Substitutions in a minibinder against ribosomal RNA large subunit methyltransferase H

The site on ribosomal RNA large subunit methyltransferase H from Lentisphaera mixes aromatic and methionine side chains with lysines, arginines and glutamates, spread over helices and loops. A binder has to cover the nonpolar surface while leaving nearby charges either paired or exposed to water. The starting design is a helical minibinder of 94 residues that meets the site mainly through its first and fifth helices. All structures and binding outcomes here are computed, and none comes from an experiment.

Target sequence: MIRVDFLVIGKTKEKWIQTGIDKYLKRLKPYANLTLKELPDQAVDKRKDSKILQAVSSRDLLILLDEKGLEFASVEGAKWLEKKAHHCSGKLIFVVGSAYGFTEEEYSRANHTLSLSKMTFTHEMVRVFFLEQLYRMLSIQKGTPYHHV

Starting binder sequence: SEFERFFRALLAWSEEEESEYAIREKGGDPFYRAELAENGITDDEGAARIRATVSRIRAIVRRRLDGGGEDDEFTLDEFAVLRVLARKAALAAQ

Structure prediction before any mutation:
């Protein structure tokens, strides 16, 4: 099973989003060793230590979820994810930024930047929609029909 | 809040798109059919299921905008469709 850390900035305040997060975390258990971590809700301050970078080791792949990142169709994303998981000795770490985005240091350390869409979702919506997309990609990899259920 | 604005944009868009759903079998929206295929929906039964899911989403969103304290939850299918609708609503707003 792949090891995934999912980092978000601040608590999820919207109940409909938190409920969706919980549903997808449960559905993801057979496919991934996934841990959701809520980091302190802080304004971006380039003079402060990055809590994101403190969670990343040299063996880990850091992937930022950002509007400017690469966007994949679900099948292409599933192949991309499988390849990265196969060649990673650590964890795949996906990060949803705050409303203020990522620091230059965080961009410099990132191995990849991905986009769910070229349009702006709120940072809380990205949390549940990323988990939906992750579930879809892993279901494709296992040949388990998600769209057929 | 930004969620209220988002939900109002979604309702405004989906009402217009619901009218287009009624006629799409005749000429088809190639982009919509491509979206259905990407989500594993490749026939008319799948399209009808998406239409029903959109109707449920709209009902939930309307109740929330009316100040309802209901704890309505979206299903997994509804979250998948909601992501697609949110993308289309954001494009239409530009």
């Amino acid at each position: 099973m792949i090891r995934v850390d999912f980092l978000v900035i601040g608590k999820t305040k919207e109940k409909w989003i938190q409920t969706g997060i919980d549903k997808y975390l449960k559905r993801l258990k057979p496919y991934a060793n996934l841990t959701l971590k809520e980091l302190p809700d802080q304004a971006v301050d380039k003079r402060k230590d990055s809590k994101i970078l403190q969670a990343v080791s040299s063996r880990d792949l850091l992937i930022l979820l950002d509007e400017k990142g690469l966007e994949f169709a679900s099948v292409e994303g599933a192949k991309w994810l499988e390849k990265k998981a196969h060649h990673c000795s650590g964890k795949l770490i996906f990060v949803v930024g705050s409303a203020y985005g990522f620091t230059e240091e965080e961009y410099s350390r990132a191995n990849h930047t991905l986009s769910l869409s070229k349009m702006t979702f709120t940072h809380e919506m990205v949390r549940v929609f990323f988990l939906e997309q992750l579930y879809r990609m892993l279901s494709i990899q296992k040949g388990t029909p998600y769209h057929h259920v | 809040s930004e969620f209220e604005r988002f939900f109002r944009a979604l309702l405004a868009w989906s009402e217009e798109e619901e009218s287009e759903y009624a006629i799409r079998e005749k000429g088809g929206d190639p982009f919509y059919r491509a979206e259905l295929a990407e989500n594993g929906i490749t026939d008319d039964e799948g399209a009808a299921r998406i239409r029903a899911t959109v109707s449920r989403i709209r009902a939930i969103v309307r109740r929330r905008l009316d100040g309802g304290g209901e704890d309505d939850e979206f299903t997994l299918d509804e979250f998948a469709v909601l992501r697609v609708l949110a993308r289309k609503a954001a494009l239409a707003a530009q």

Each trial modifies the current lead, initially the starting design, and is compared with it. Substituted residues always belong to the binder.

Trial 1 combines F3N, L76E and L91A. In helix 1, F3 packs against target E14, W16, I17, T122, E124 and M125. In helix 5, L76 lies on target K23, Y24 and R27, and L91 grazes target M119. For this variant, predicted affinity falls sharply, and no reliable pose emerges. Making two well-packed hydrophobic side chains polar is a plausible cause, though the three effects cannot be separated.

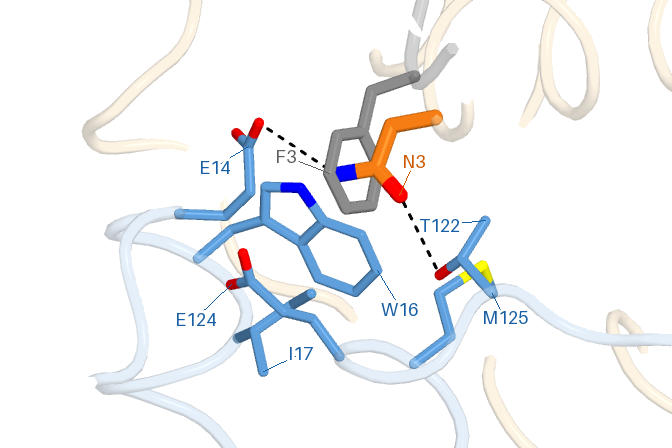
F3N is shown with target E14, W16, I17, T122 and M125, with the old side chain gray, the new one orange and target residues blue. These views use one predicted model apiece and draw its polar contacts as dashes; a bond that most other predictions lack is treated as absent in the text.

Trial 2 pairs W13F, at a loop position with no stable target contact, with R83Y in helix 5. R83 packs on target F129 and Q133 and forms a salt bridge with E132, but sits near the like charge of R136. The model says the pair strengthens the interface, and this becomes the current lead. F13 also stays off the target. Y83 keeps the packing on F129 and Q133, adds target L116 and F121, and hydrogen bonds to the L116 backbone. Binder A80 gains target Y146, while binder L82 loses target W16. Aromatic packing and relief of charge repulsion probably outweigh the lost salt bridge, although W13F may contribute.

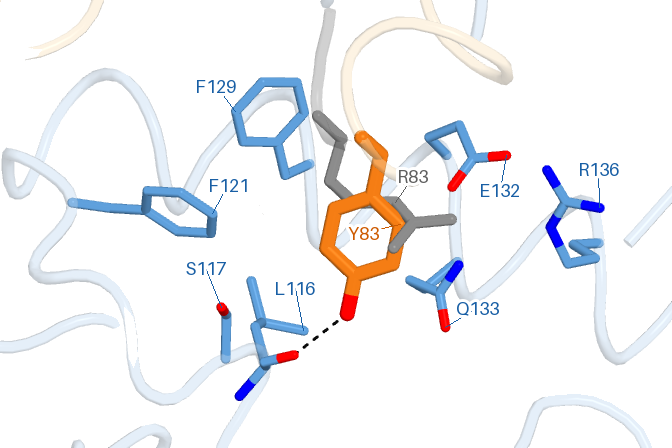
R83Y is shown with target L116, F121, F129, E132, Q133 and R136.

Trial 3 makes L76E and A80G in helix 5, where L76 rests on target K23, Y24 and R27 and A80 on target Y146. With both swapped in, the design is predicted to be a weaker binder and is set aside. E76 keeps the same neighbors and adds a salt bridge to R27, and binder I50 reaches target V149, but G80 makes only glancing contacts. The new charge pair may not repay the cost of partly burying a carboxylate, and glycine both removes packing and tends to destabilize helices.

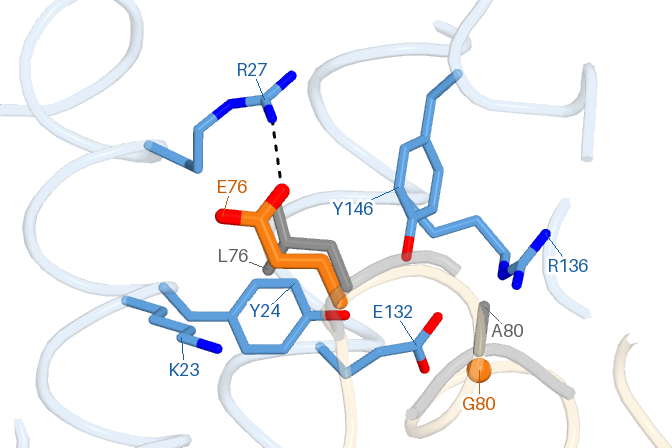
L76E and A80G are shown with target K23, Y24, R27, E132, R136 and Y146.

Trial 4 tests F3I alone. In the current lead, the packing of F3 has narrowed to target E14. The predicted effect on binding is favorable, and F3I is carried forward. I3 touches both E14 and target M125, suggesting that a compact, branched hydrophobe fits this spot better than a flat ring.

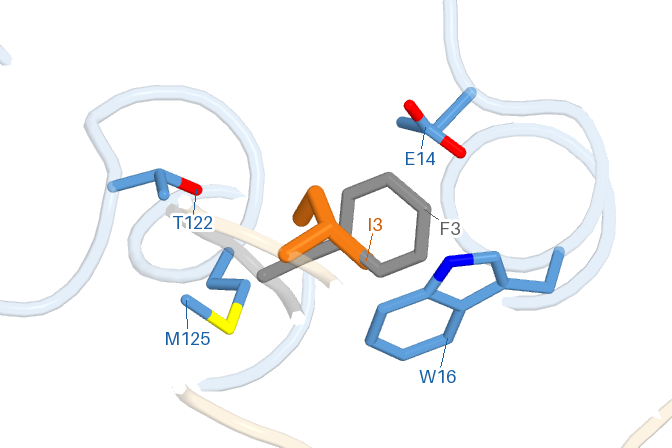
F3I is shown with target E14, W16, T122 and M125.

Trial 5 combines D71Y, D77V and Y83N. Loop residue D71 forms a salt bridge with target K15, and D77 in helix 5 brushes target H148 and V149. Y83 packs on target F121, F129 and Q133 and hydrogen bonds to the L116 backbone. The variant is predicted to be strongly affinity-lowering and has no dependable pose. Asparagine is probably too short to replace the tyrosine, and losing the polar partner of K15 may add to the cost.

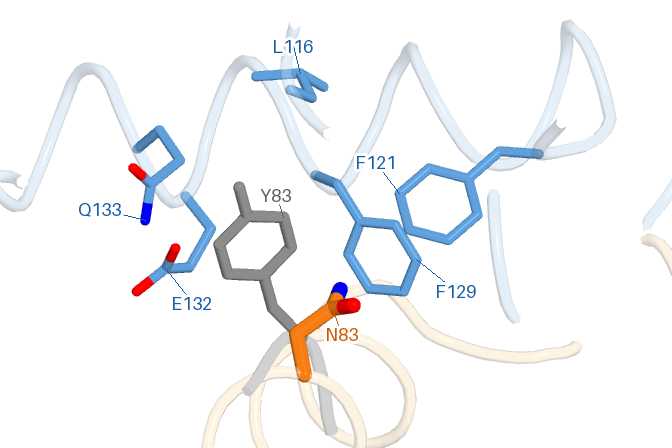
Y83N, with the variant laid onto the earlier design's pose, is shown with target L116, F121, F129, E132 and Q133.

Trial 6 makes R49V and A80M. R49 in helix 4 only skims target H147, while A80 packs on target Y146 and V149. Predicted binding after these substitutions is much weaker, and the binder cannot be placed with confidence. Methionine may be too large for the space around A80, though R49V could also be responsible.

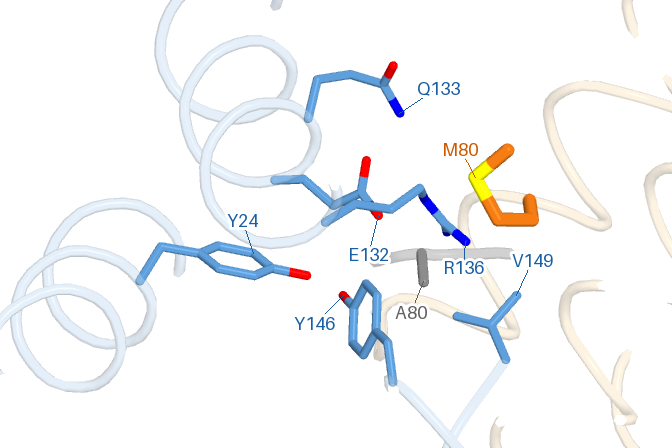
A80M, with the variant laid onto the earlier design's pose, is shown with target Y24, E132, R136, Y146 and V149.

Trial 7 pairs I41V, at a loop residue in slight contact with target V149, with A80L, again replacing the alanine against Y146 and V149. For this variant, computed affinity drops steeply, with no reliable pose. Two larger residues at position 80 now give the same result alongside different substitutions, which points to crowding there.

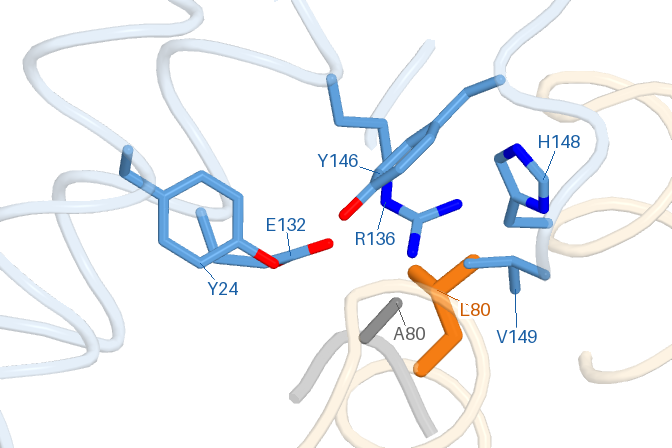
A80L, with the variant laid onto the earlier design's pose, is shown with target Y24, E132, R136, Y146 and V149.

Trial 8 combines F7M and L82I. F7 in helix 1 packs on target W16, and L82 in helix 5 now touches both W16 and target F129. The model says the pair greatly weakens the interface and finds no convincing pose. Both replacements are hydrophobic, so the likely problem is shape, with two neighbors of the same tryptophan altered at once.

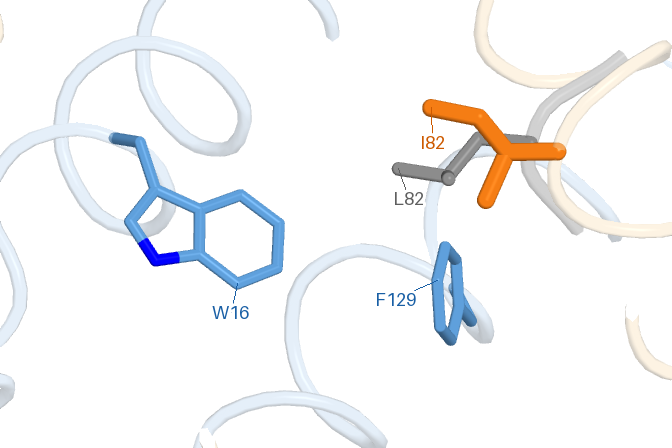
L82I, with the variant laid onto the earlier design's pose, is shown with target W16 and F129.

Trial 9 makes F6Y and L76K. F6 in helix 1 packs on target M125, and L76 on target K23, Y24 and R27. Swapping these in gives a far weaker predicted binder whose pose is uncertain. A lysine beside K23 and R27 would face repulsion, and the tyrosine adds a hydroxyl to a nonpolar contact. Either could account for the loss.

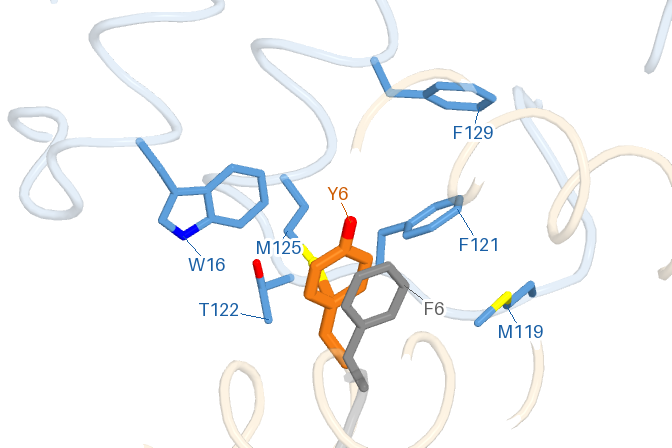
F6Y is shown with target W16, M119, F121, T122, M125 and F129.

Trial 10 pairs L76T with F79N. L76 covers target K23, Y24 and R27, and F79, a turn further along helix 5, lies against target W16, G20, Y24 and V128. The computed effect on binding is severely detrimental. The binder adopts a different pose, in which T76 has no lasting target contact and N79 only grazes W16. Small polar residues apparently cannot hold this end of the helix in place.

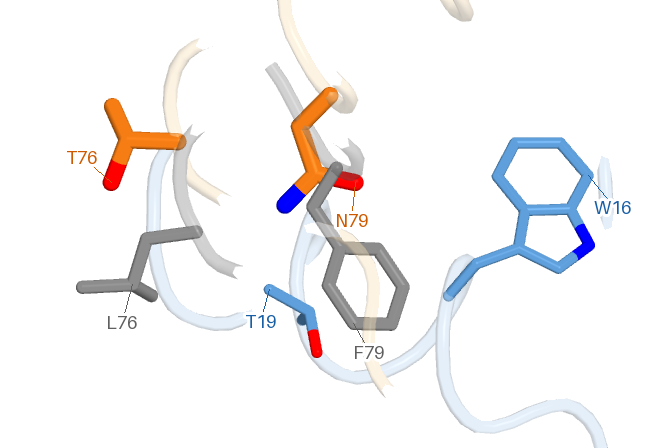
F79N and L76T, with the old binder laid onto the new pose, are shown with target W16 and T19.

Trial 11 makes D71F and F74L in the loop before helix 5. D71 pairs with target K15, and F74 packs on target W16. The variant is classed as strongly affinity-lowering in the prediction, and no trustworthy pose is found. It removes both a polar partner for K15 and a ring beside W16, and either loss may matter.

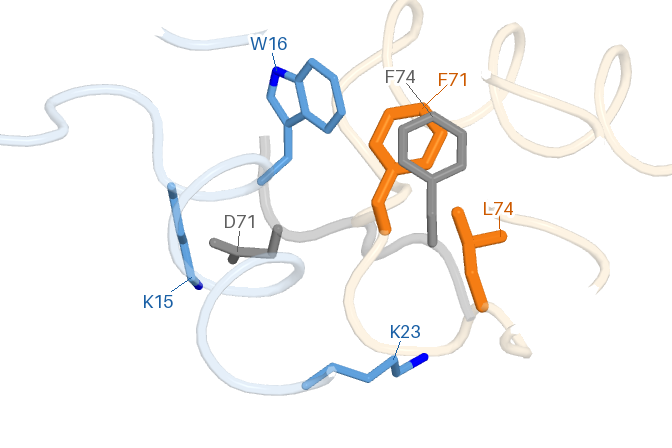
F74L and D71F are shown with target K15, W16 and K23.

Trial 12 combines K26F, R64M and A89V. K26 in helix 2 and A89 in helix 5 have no stable target contact, and R64 in helix 4 now only brushes target W16. Predicted binding after these substitutions is much stronger, and all three enter the current lead. M64 packs on W16, while F26 and V89 remain off the target. Binder I3 gains target T122, binder D29 forms a salt bridge with target R136, and binder F31 packs on target I140, although A80 loses target Y146. Methionine plausibly suits the tryptophan better than a charged arginine does, and the other two may adjust the binder's own packing. No single substitution can be credited.

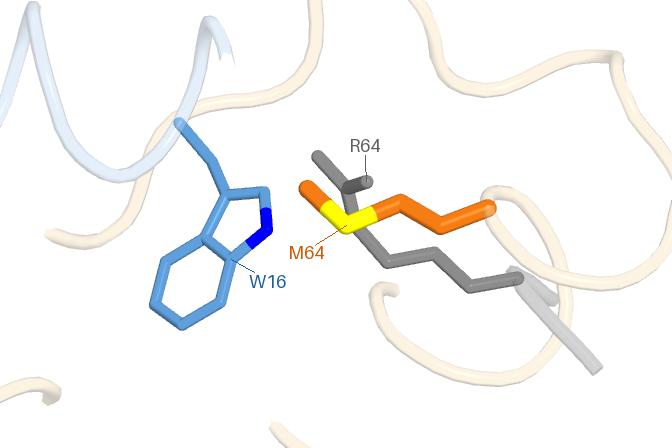
R64M is shown with target W16.

Trial 13 pairs N39Y, at a helix 3 position without steady target contact, with M64W, replacing the methionine on target W16. For this variant, predicted affinity stays about level, and the current lead is retained. W64 still packs on W16, and Y39 reaches target P145 and H148. The added bulk and contact bring no evident net benefit.

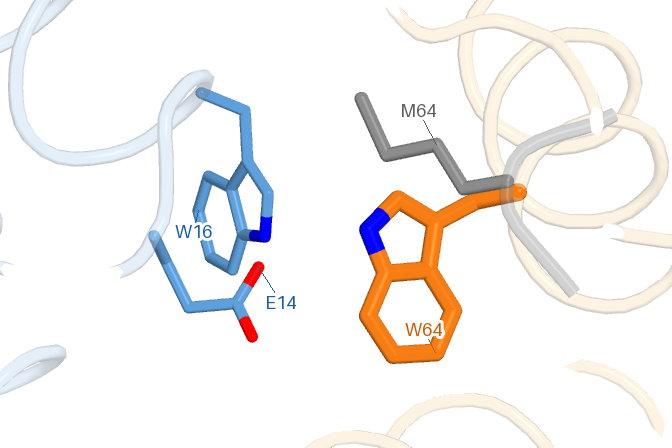
M64W is shown with target E14 and W16.

Trial 14 makes E73D and Y83S. Loop residue E73 packs on target T19 and K23 and forms a salt bridge with K23. Y83 lies on target F121, F129 and Q133 and bonds to the L116 backbone. The model says the pair weakens the interface. D73 keeps the salt bridge but loses its packing on K23. S83 touches F129 and hydrogen bonds to target E132, giving up the tyrosine's other contacts, and binder A86 also loses F129. As with asparagine, a short residue at 83 probably leaves the aromatic patch poorly covered.

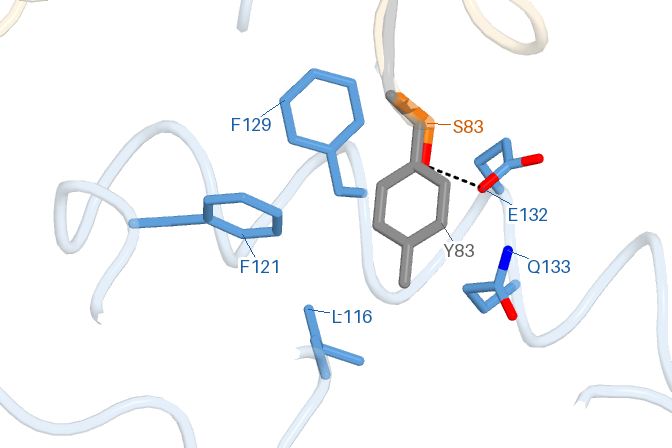
Y83S is shown with target L116, F121, F129, E132 and Q133.

Trial 15 tests F6L alone, replacing the ring that packs on target M125. With leucine swapped in, the design is expected to bind more weakly. L6 still touches M125, and binder D77 gains a hydrogen bond to the backbone of target V149, so the contacts do not explain the decline. Methionine may simply pack better against an aromatic face.

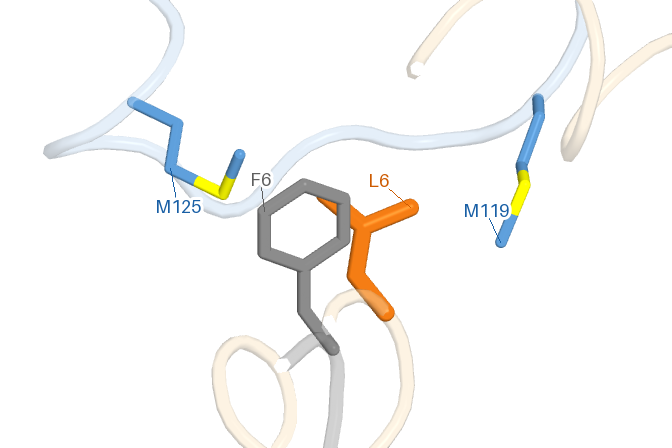
F6L is shown with target M119 and M125.

Trial 16 tests L82I alone, at the leucine that spans target W16 and F129. The predicted effect on binding is detrimental. I82 keeps F129 but loses W16, probably because branching nearer the backbone changes its reach. The decline is smaller than in trial 8, suggesting that F7M added to that loss.

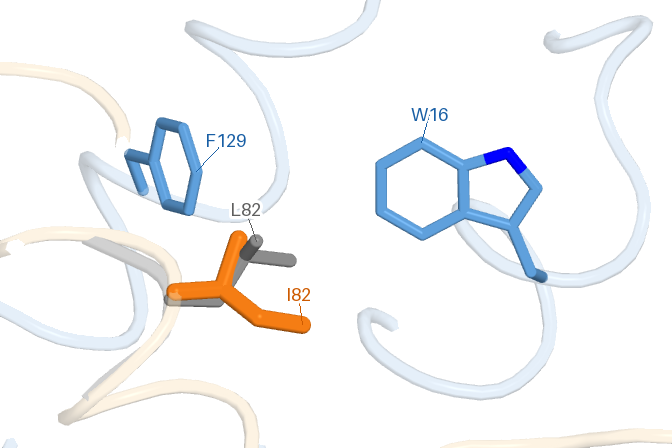
L82I is shown with target W16 and F129.

Trial 17 pairs D71N with D77A. D71 forms the salt bridge with target K15, and D77 lightly touches target H147, H148 and V149. The variant is predicted to be roughly affinity-preserving and does not replace the current lead. N71 hydrogen bonds to K15, A77 grazes H147, and binder E35 and N39 pick up contacts with V149. A neutral polar partner seems sufficient for K15, and D77 appears dispensable.

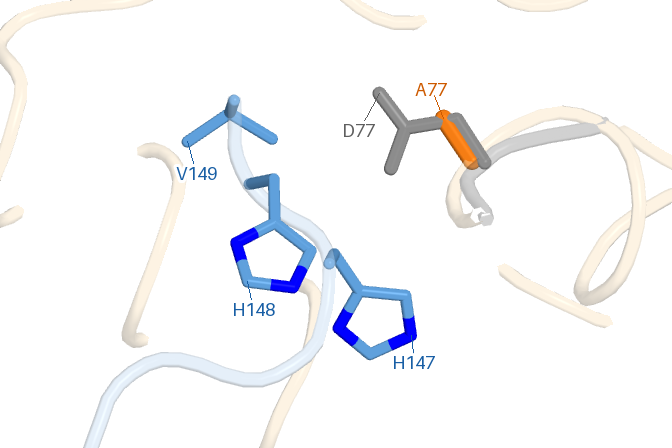
D77A is shown with target H147, H148 and V149.

Trial 18 combines E73D, L76Q and E78Q. E73 contacts target T19 and K23, L76 packs on target K23, Y24 and R27, and E78 in helix 5 has no stable target contact. Modelled binding after these substitutions is weaker. D73 again keeps its salt bridge, and Q78 stays off the target. Q76 packs on Y24, R27 and target Y135 and hydrogen bonds to R27. Both D73 and Q76 lose packing on K23, and binder E35 loses target P145. The new hydrogen bond apparently does not make up for the lost nonpolar contact.

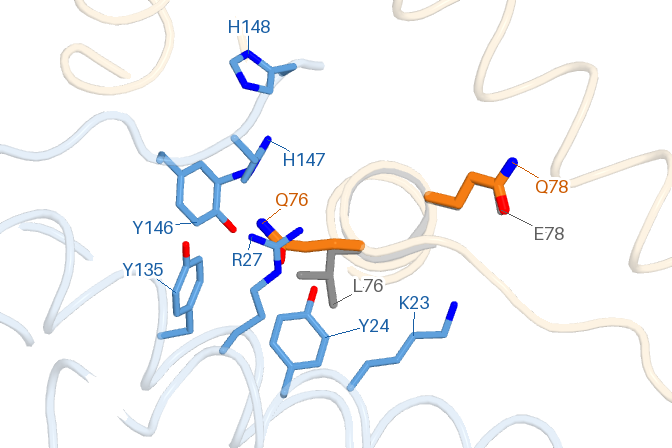
L76Q and E78Q are shown with target K23, Y24, R27 and Y135.

The best design overall comes from trial 12 and carries F3I, W13F, K26F, R64M, R83Y and A89V. It has a confidently modelled interface and is predicted to bind far better than the starting design.

Final binder sequence: SEIERFFRALLAFSEEEESEYAIREFGGDPFYRAELAENGITDDEGAARIRATVSRIRAIVRRMLDGGGEDDEFTLDEFAVLYVLARKVALAAQ

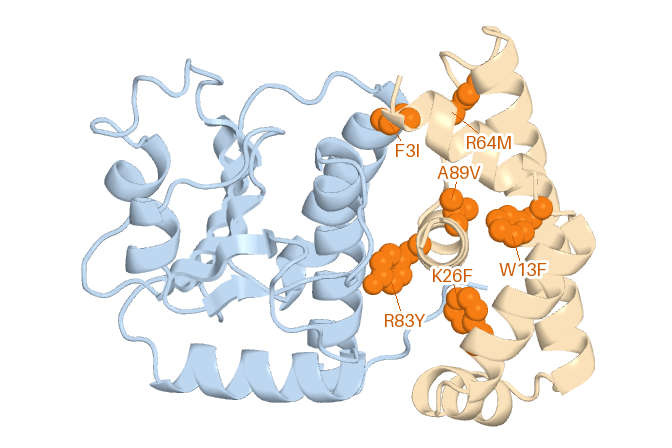
The final complex is shown with the target pale blue, the binder pale orange and side chains that differ from the start as orange spheres.

The predictions favor close nonpolar packing around target W16, supplied by binder I3, F7, M64, F74, F79 and L82. Shape matters here, since isoleucine is preferred to phenylalanine at 3, and leucine to isoleucine at 82, while position 64 appears to accept methionine or tryptophan. Against target M125, phenylalanine at 6 is favored over leucine. The patch around target F121 and F129 appears to suit tyrosine at 83, which also reaches the L116 backbone.

Evidence from combined substitutions supports leucine at 76, against target K23, Y24 and R27, and alanine at 80. At the rim, the favored design pairs binder D71, E73 and D29 with target K15, K23 and R136, respectively, though asparagine seems adequate at 71. The predictions argue against polar residues at 3, 76 and 79, short ones at 83, glycine or bulky ones at 80, and aromatics at 71, although none of these is tested alone. Across these trials, a new salt bridge or hydrogen bond is not predicted to compensate for lost hydrophobic packing.